Antibody Fv replacements against bacterial serine acetyltransferase

The target was bacterial serine acetyltransferase, whose residues carry no prefix: MTSRKVGESFLFDVREDMRLILSYEGRSMDAKNILWAILACDAYMLLFTFRLRMLCKKYRIPFLNRLLRMFQTVFYAIELGNGIHLDHGVYFVHTLGTVVGGDARIGEGCVFFGNNTIGAARFQGSPVLERHVVIGAGVRVIGKINIGEESYLGANAVVVDDIPADWSTPPSFTASLGIP

The starting Fv, numbered sequentially along its heavy (H:) and light (L:) chains: VH: EVQLQESGPSLVKPSQTLSLTCSVTGDSIAYRKWSWIRKFPGNKLEYMGYITLLGSTFYHPSLKSRISITRDTSKNQYYLQLNSVTTEDTATYYCASYSFSVWGAGTTVTVSS VL: DIVLTQSPATLSVTPGDSVSLSCRASQSVGKYFHWYQQKSHESPRLLIKYATTLESGIPSRFSGSGSGTDFTLSINSVETEDFGMYFCQQTYSQNPTFGGGTKLEIK

Folding the sequences together gives this model.
Amino acid sequence: MTSRKVGESFLFDVREDMRLILSYEGRSMDAKNILWAILACDAYMLLFTFRLRMLCKKYRIPFLNRLLRMFQTVFYAIELGNGIHLDHGVYFVHTLGTVVGGDARIGEGCVFFGNNTIGAARFQGSPVLERHVVIGAGVRVIGKINIGEESYLGANAVVVDDIPADWSTPPSFTASLGIP
Amino acid sequence: EVQLQESGPSLVKPSQTLSLTCSVTGDSIAYRKWSWIRKFPGNKLEYMGYITLLGSTFYHPSLKSRISITRDTSKNQYYLQLNSVTTEDTATYYCASYSFSVWGAGTTVTVSS
Amino acid sequence: DIVLTQSPATLSVTPGDSVSLSCRASQSVGKYFHWYQQKSHESPRLLIKYATTLESGIPSRFSGSGSGTDFTLSINSVETEDFGMYFCQQTYSQNPTFGGGTKLEIK
Repeated sequence: MTSRKVGESFLFDVREDMRLILSYEGRSMDAKNILWAILACDAYMLLFTFRLRMLCKKYRIPFLNRLLRMFQTVFYAIELGNGIHLDHGVYFVHTLGTVVGGDARIGEGCVFFGNNTIGAARFQGSPVLERHVVIGAGVRVIGKINIGEESYLGANAVVVDDIPADWSTPPSFTASLGIP
Repeated sequence: EVQLQESGPSLVKPSQTLSLTCSVTGDSIAYRKWSWIRKFPGNKLEYMGYITLLGSTFYHPSLKSRISITRDTSKNQYYLQLNSVTTEDTATYYCASYSFSVWGAGTTVTVSS
Repeated sequence: DIVLTQSPATLSVTPGDSVSLSCRASQSVGKYFHWYQQKSHESPRLLIKYATTLESGIPSRFSGSGSGTDFTLSINSVETEDFGMYFCQQTYSQNPTFGGGTKLEIK
């Protein structure tokens, strides 16, 4: 039988996001920690507001969608495009300076350390990040490329070619000019 | 190339704590997830748990009360501690990358009086 | 836990035969399914990842098929070096599980 996908149930999505984010923080799913996530965890509230934006898109409420996008930009300094897809538990450890644009697809449990760019090349499609990819601080992932699951992209890496699964780069690695 | 090697005692008495070390070469443990797996007599494999790049751990539910996985990034090592062992914990213990593409050689631990 | 059931438990063949090993999951695991070989006194060796993708360095006589709940490892023209244990594994859930194994032995 098919696995449960993002967008099938808003309540399931926000609960599953909570469970995964709390798990990354080493916290159980209890009332104290749920309150912590809502009040003190930017990663969770960013994702919650993104789920609301997708609900607004589904029910064609464009004004509220725009307001929520402005809220994210003002309070989290992040730009999440209208055409992107975030699976459950995508964890923005630091939100500042990140842009996810085009029709990028971000797999379950990907972790972003901040100041990241995930976007289309002008005449190419957008990246696909498989589940559990770690995106180091300052990393740029550009173009119609696939980043295999469990890969680690070291800080300030520039990635413009496919990365196989379970692949790691050192910090400041540049994969932009040919060699993966 | 990434290589993993287990080390630790081959014999542990019941009720004692089993402690194993996995030494990793060819990759940094700081930015990846690392696992412990054991194989019982009779060829049953059991996933014991893993440690993430954030230091969080996930453990098999049957072991959760007695298992601890830790790491030391400066030594490029990660560790298994299993408390209050019994003869049922006799197994070959393996460390492995979370993707299971690289496994250590394994170390056989016997729990016996 | 997601239970993986391997069959048969033992498969006796003559070198040169082609064989298929089966593994069934108690719920869908999508493509997050893998096959390992373990020879006596060795660690497990990854053969097939994501149900169908051959791991680098593994002979092309090995192939994997299936998705969801039913998976098959095929060995075309078994060689003497292929005898040993074969395990399936799912990594769909955070608690990965293994099948009970199929022993491939010389007849």

All structures and binding effects here came from computation, not measurement.

Mutant 1 changed H:Ser101 to Thr, L:Tyr50 to Phe, L:Thr91 to Ile and L:Tyr92 to Trp. The old residues hydrogen-bonded to Asp166, Glu149, Arg131 and, through the backbone, Arg131 again. The set was predicted to impair binding severely. No reliable pose emerged. Phe and Ile lack the hydroxyls that had served these charged partners, a possible cause.

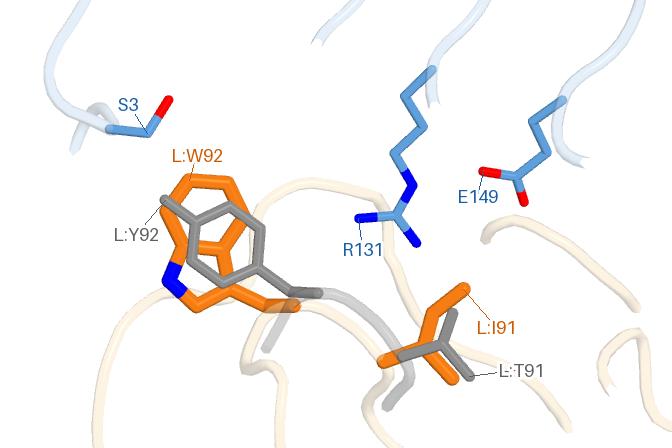
L:Tyr92 to Trp and L:Thr91 to Ile near Ser3, Arg131 and Glu149, with old side chains gray, new ones orange and target residues blue. Each close-up shows one of several predicted models, with close polar atoms joined by dashes; a bond that most other predictions lack is treated as absent in the text.

Mutant 2 changed H:Ser99, hydrogen-bonded to Asp166, to Tyr, and L:Tyr32, resting against Arg131 and Glu149, to Phe. Its computed affinity sank far below that of the parent, still the starting Fv. The complex could not be modelled with confidence. A ring may have been too bulky at H:99, though neither replacement was tested alone.

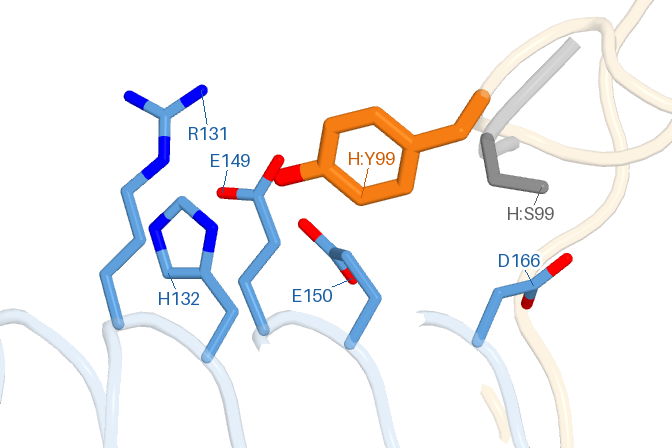
H:Ser99 to Tyr near Glu149, Glu150 and Asp166.

Mutant 3 changed H:Thr52 to Asn, H:Tyr98 to Gln, L:Gly30 to Leu and L:Gln94 to Pro. H:Tyr98 lay against Glu150, L:Gln94 grazed Arg19 and Leu20, and the others had no stable partner. The set greatly strengthened predicted binding and became the parent. In a shifted pose, H:Asn52 hydrogen-bonded to the Tyr24 backbone and L:Leu30 packed against Phe12. H:Gln98 only brushed the target, and L:Pro94 made no lasting contact. H:Tyr50 gained a hydrogen bond to the Ser23 backbone and L:Tyr32 one to Glu108, while L:Lys31 lost its salt bridge to Glu130. The new anchors plausibly helped, but credit could not be divided.

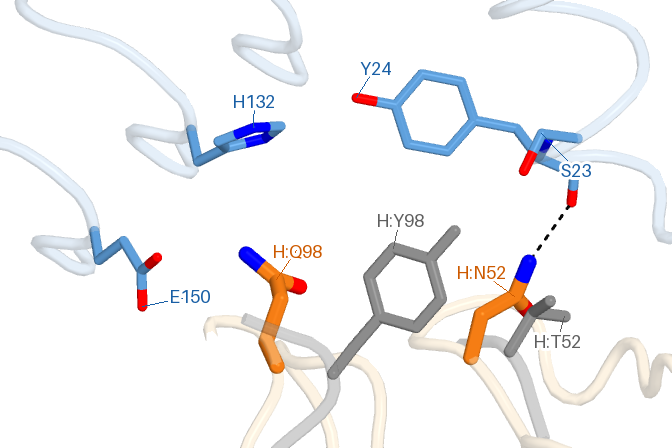
H:Tyr98 to Gln and H:Thr52 to Asn with Ser23, Tyr24, His132 and Glu150.

Mutant 4 changed H:Gln98, which brushed His132 and Glu150, to His, and framework residue L:Lys49, salt-bridged to Glu149, to Arg. The pair was predicted to impair binding badly. H:His98 skimmed Glu150, and L:Arg49 only grazed Ala165 despite retaining the charge. The pose moved, and new salt bridges to Glu150 and Asp166 apparently could not offset the lost bonds to Ser23, Tyr24 and Ser168.

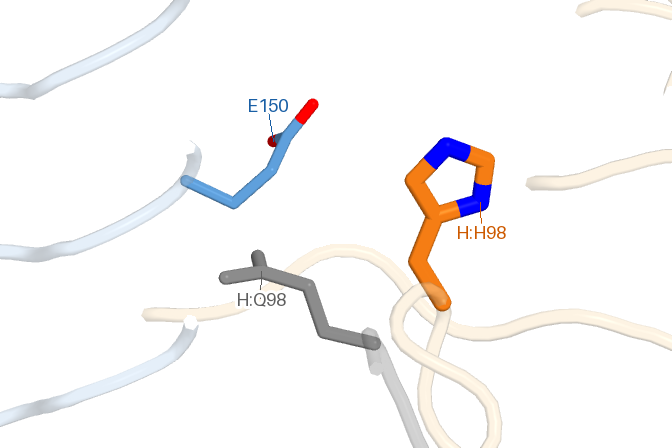
H:Gln98 to His beside Glu150.

Mutant 5 changed H:Tyr50, hydrogen-bonded to the Ser23 backbone, to His. Modelled affinity fell far below the parent's. Histidine found no stable partner, the pose shifted, and L:Leu30 left Phe12. The shorter side chain presumably could not reach as far as the tyrosine hydroxyl.

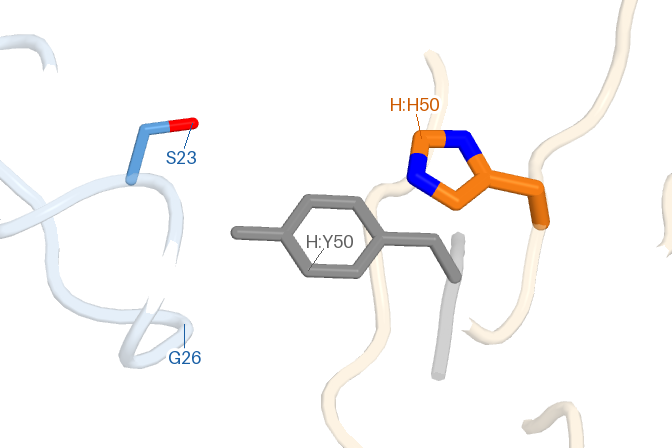
H:Tyr50 to His near Ser23 and Gly26.

Mutant 6 changed H:Ser99, now only grazing Glu150, to Val. This weakened predicted binding. Valine packed against Glu150 and Asp166, but the Fv shifted and lost hydrogen bonds to Ser168 and the Ser23 and Glu150 backbones. As with Tyr in mutant 2, extra bulk may have suited this acidic patch poorly.

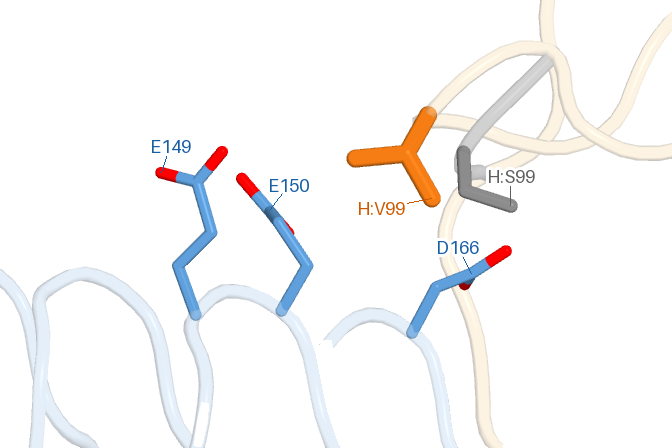
H:Ser99 to Val among Glu149, Glu150 and Asp166.

Mutant 7 changed L:Pro96, which had no regular target contact, to Gln. The replacement was predicted to improve binding and was carried forward. Glutamine had no partner either, but L:Lys31 no longer sat near the like-charged Arg131. Any effect was likely indirect, perhaps through the shape of the third light-chain loop.

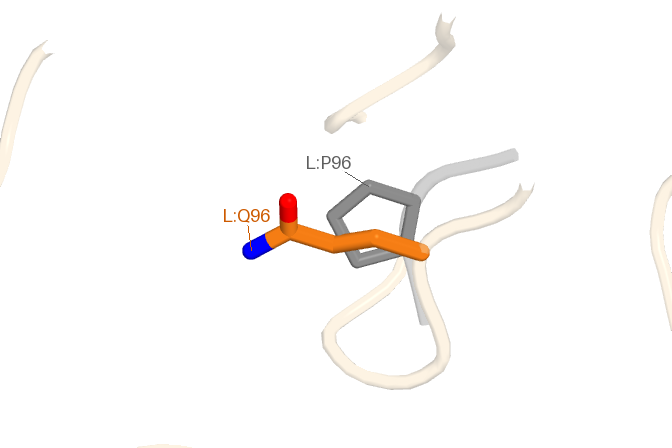
L:Pro96 to Gln, with no target residue close enough to show.

Mutant 8 changed H:Leu53, nestled among Tyr24, Val111, Phe113 and Val134, to Asp, and L:Tyr50, now lying against Arg131, to Phe. Computed affinity dropped far below the parent's. No dependable pose was found. Burying a carboxylate among nonpolar side chains is costly, making H:Asp53 the likelier, though unproven, cause.

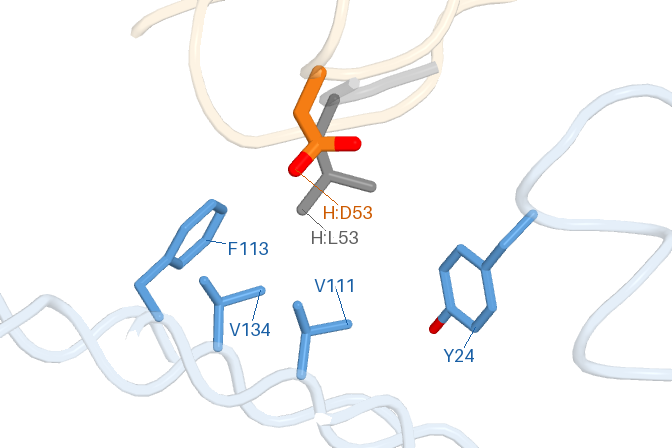
H:Leu53 to Asp with Tyr24, Val111, Phe113 and Val134.

Mutant 9 changed H:Tyr31, packed against Tyr152, to Gln. This sharply weakened predicted binding. Glutamine hardly reached Tyr152, and the Fv adopted a different pose. The contact between aromatic rings may have helped hold its orientation.

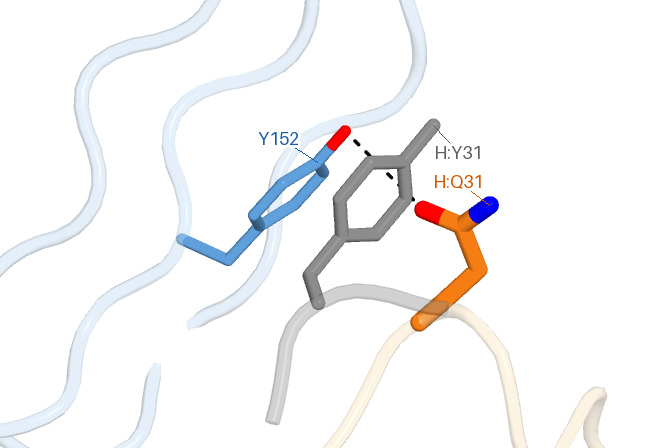
H:Tyr31 to Gln beside Tyr152.

Mutant 10 changed H:Lys33 to Gln and L:Phe33 to Leu, neither old residue being in steady contact with the target. The pair was predicted to improve binding, and this mutant became the parent. The new residues also lacked partners, and L:Lys31 moved back near Arg131. Contacts did not explain the gain, and relief of that repulsion was evidently not essential.

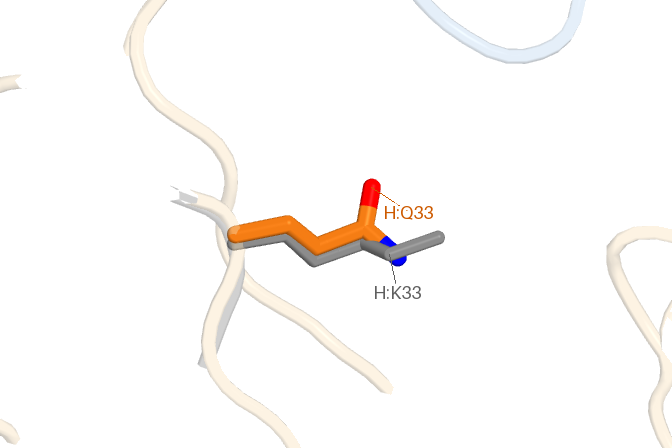
H:Lys33 to Gln, with no target residue within drawing range.

Mutant 11 changed H:Gln98, lightly touching His132 and Glu150, back to Tyr, and L:Gln96, without a partner, back to Pro. Expected affinity sank far below the parent's. H:Tyr98 only grazed Ser23, and L:Pro96 remained without a partner. H:Arg32 traded its packing on Glu150 for bonds to Asp166, and L:Tyr92 lost its hydrogen bond to Glu16. The result agreed with mutant 7 but did not isolate H:98.

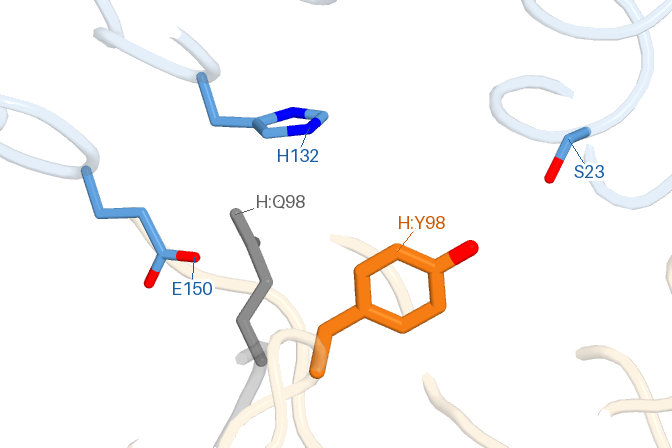
H:Gln98 to Tyr near Ser23, His132 and Glu150.

Mutant 12 changed H:Asn52 to Gln, H:Leu53 to Asp, H:Leu54 to Arg and L:Tyr92 to Asn. H:Asn52 bonded to the Tyr24 backbone, the leucines covered the nonpolar patch around Phe113, and L:Tyr92 engaged Glu16 and Arg19. The set greatly weakened predicted binding. No credible pose resulted, plausibly because charged side chains now faced that patch.

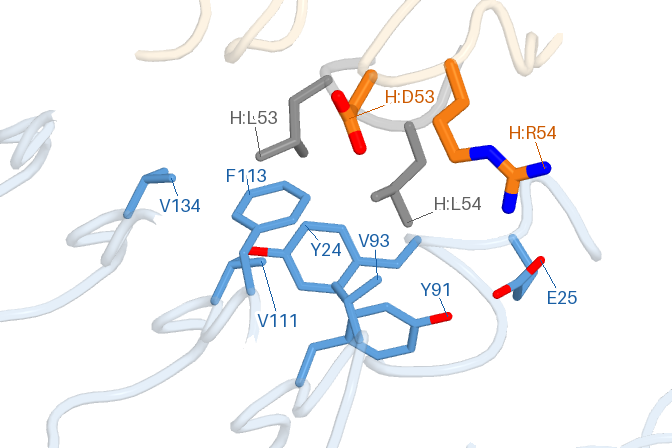
H:Leu53 to Asp and H:Leu54 to Arg with Tyr24, Tyr91, Val111, Phe113 and Val134.

Mutant 13 changed H:Thr57 to Ser, L:Tyr32 to His, L:Tyr50 to Val and L:Tyr92 to Asn. The threonine skimmed Gly26, while the tyrosines respectively bonded to Glu108, lay against Arg131, and held Glu16 and Arg19. Together the replacements were predicted to impair binding severely. The pose was uncertain. Shortening all these tyrosines may have removed too much of the light chain's contact surface.

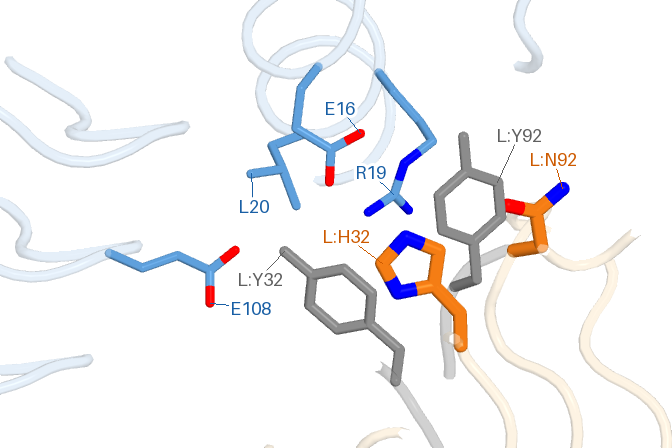
L:Tyr32 to His and L:Tyr92 to Asn near Glu16, Arg19, Leu20 and Glu108.

Mutant 14 changed L:Tyr92, which bonded to Glu16 and held Arg19 through packing and a backbone hydrogen bond, to Gln. Modelled affinity fell below the parent's. Glutamine preserved the Arg19 contacts but missed Glu16, suggesting that the long reach of the tyrosine hydroxyl mattered.

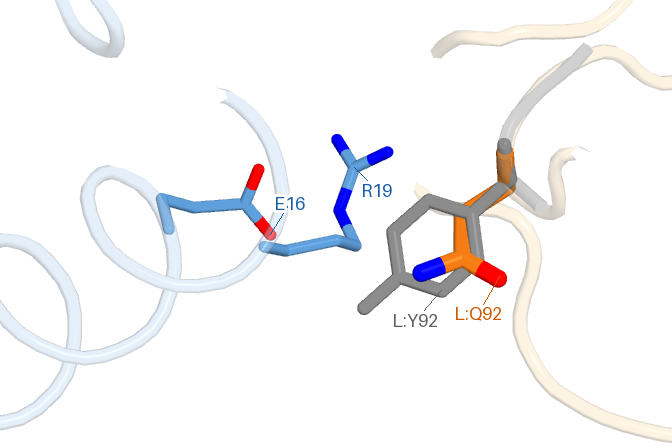
L:Tyr92 to Gln with Glu16 and Arg19.

Mutant 15 changed H:Arg32 to Met. The arginine packed against Glu150, salt-bridged to it and hydrogen-bonded to its backbone. The replacement weakened predicted binding. Methionine kept only the packing, and a new bond from L:Tyr92 to Arg15 did not compensate. The charged, hydrogen-donating guanidinium was the likely missing piece.

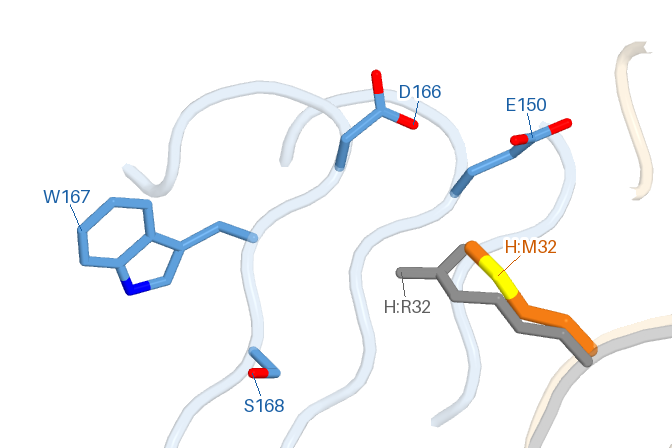
H:Arg32 to Met near Glu150, Asp166, Trp167 and Ser168.

Mutant 16 changed H:Leu53 to Ser, H:Leu54 to Val, L:Leu30 to Met and L:Tyr50 to Phe. The heavy-chain leucines covered the Phe113 patch, L:Leu30 met Phe12, and L:Tyr50 met Arg131. The set was predicted to impair binding greatly. No trustworthy pose emerged. Smaller side chains may have underfilled the patch, although L:Phe50 had also appeared in mutants 1 and 8 and could have contributed.

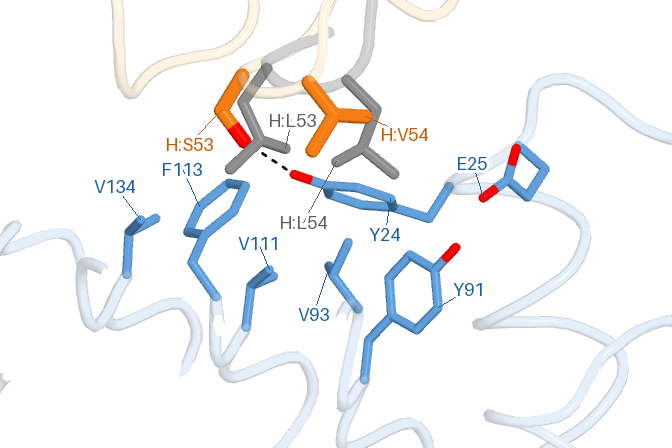
H:Leu54 to Val and H:Leu53 to Ser with Tyr24, Tyr91, Val111, Phe113 and Val134.

Mutant 17 changed H:Tyr31 to Asn, H:Phe58 to Ile, L:Lys31 to Glu and L:Tyr92 to Leu. The old residues respectively packed against and bonded to Tyr152, grazed Gly26, sat near Arg131, and held Glu16 and Arg19. Computed affinity sank far below the parent's. H:Asn31 packed against Tyr152 but bonded to Ser168 instead, H:Ile58 met Gly26, and L:Glu31 touched Ser3 without pairing with Arg131. L:Leu92 kept Arg19 but lost Glu16. Losing the tyrosines may have outweighed the new contacts, consistent with mutants 9 and 14.

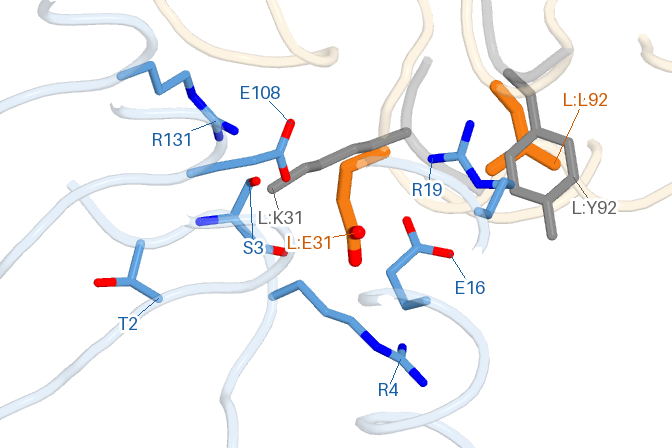
L:Lys31 to Glu and L:Tyr92 to Leu near Ser3, Glu16, Arg19 and Arg131.

The best design was mutant 10, which carried H:Gln33, H:Asn52, H:Gln98, L:Leu30, L:Leu33, L:Pro94 and L:Gln96. Its interface was modelled confidently, and its predicted binding far exceeded that of the starting Fv.

Final sequence: VH: EVQLQESGPSLVKPSQTLSLTCSVTGDSIAYRQWSWIRKFPGNKLEYMGYINLLGSTFYHPSLKSRISITRDTSKNQYYLQLNSVTTEDTATYYCASQSFSVWGAGTTVTVSS VL: DIVLTQSPATLSVTPGDSVSLSCRASQSVLKYLHWYQQKSHESPRLLIKYATTLESGIPSRFSGSGSGTDFTLSINSVETEDFGMYFCQQTYSPNQTFGGGTKLEIK

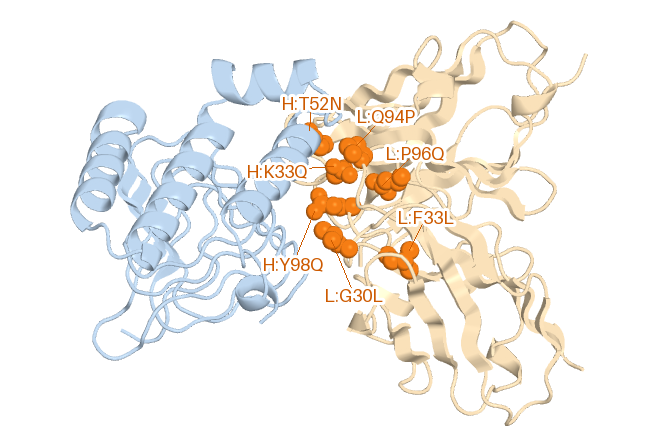
The whole final complex, with the target pale blue, the binder pale orange and side chains differing from the start as orange spheres.

Overall, the predictions favored nonpolar cover for the patch formed by Tyr24, Tyr91, Val111, Phe113 and Val134, supplied by H:Leu53 and H:Leu54, with well-placed polar anchors around it. Single replacements supported tyrosine at H:31 against Tyr152, at H:50 for the Ser23 backbone and at L:92 for Glu16. They also supported arginine at H:32 for Glu150, small serine at H:99 and, indirectly, glutamine at L:96. Evidence came only from combined replacements for the leucine pair, H:Asn52 at Tyr24, L:Leu30 at Phe12, L:Tyr32 at Glu108, L:Lys49 at Glu149 and L:Tyr50 at Arg131. The predictions argued against charged or smaller residues on the nonpolar patch, shortened tyrosines, bulk at H:99, and new contacts gained by pulling the Fv away from Ser23 and Tyr24.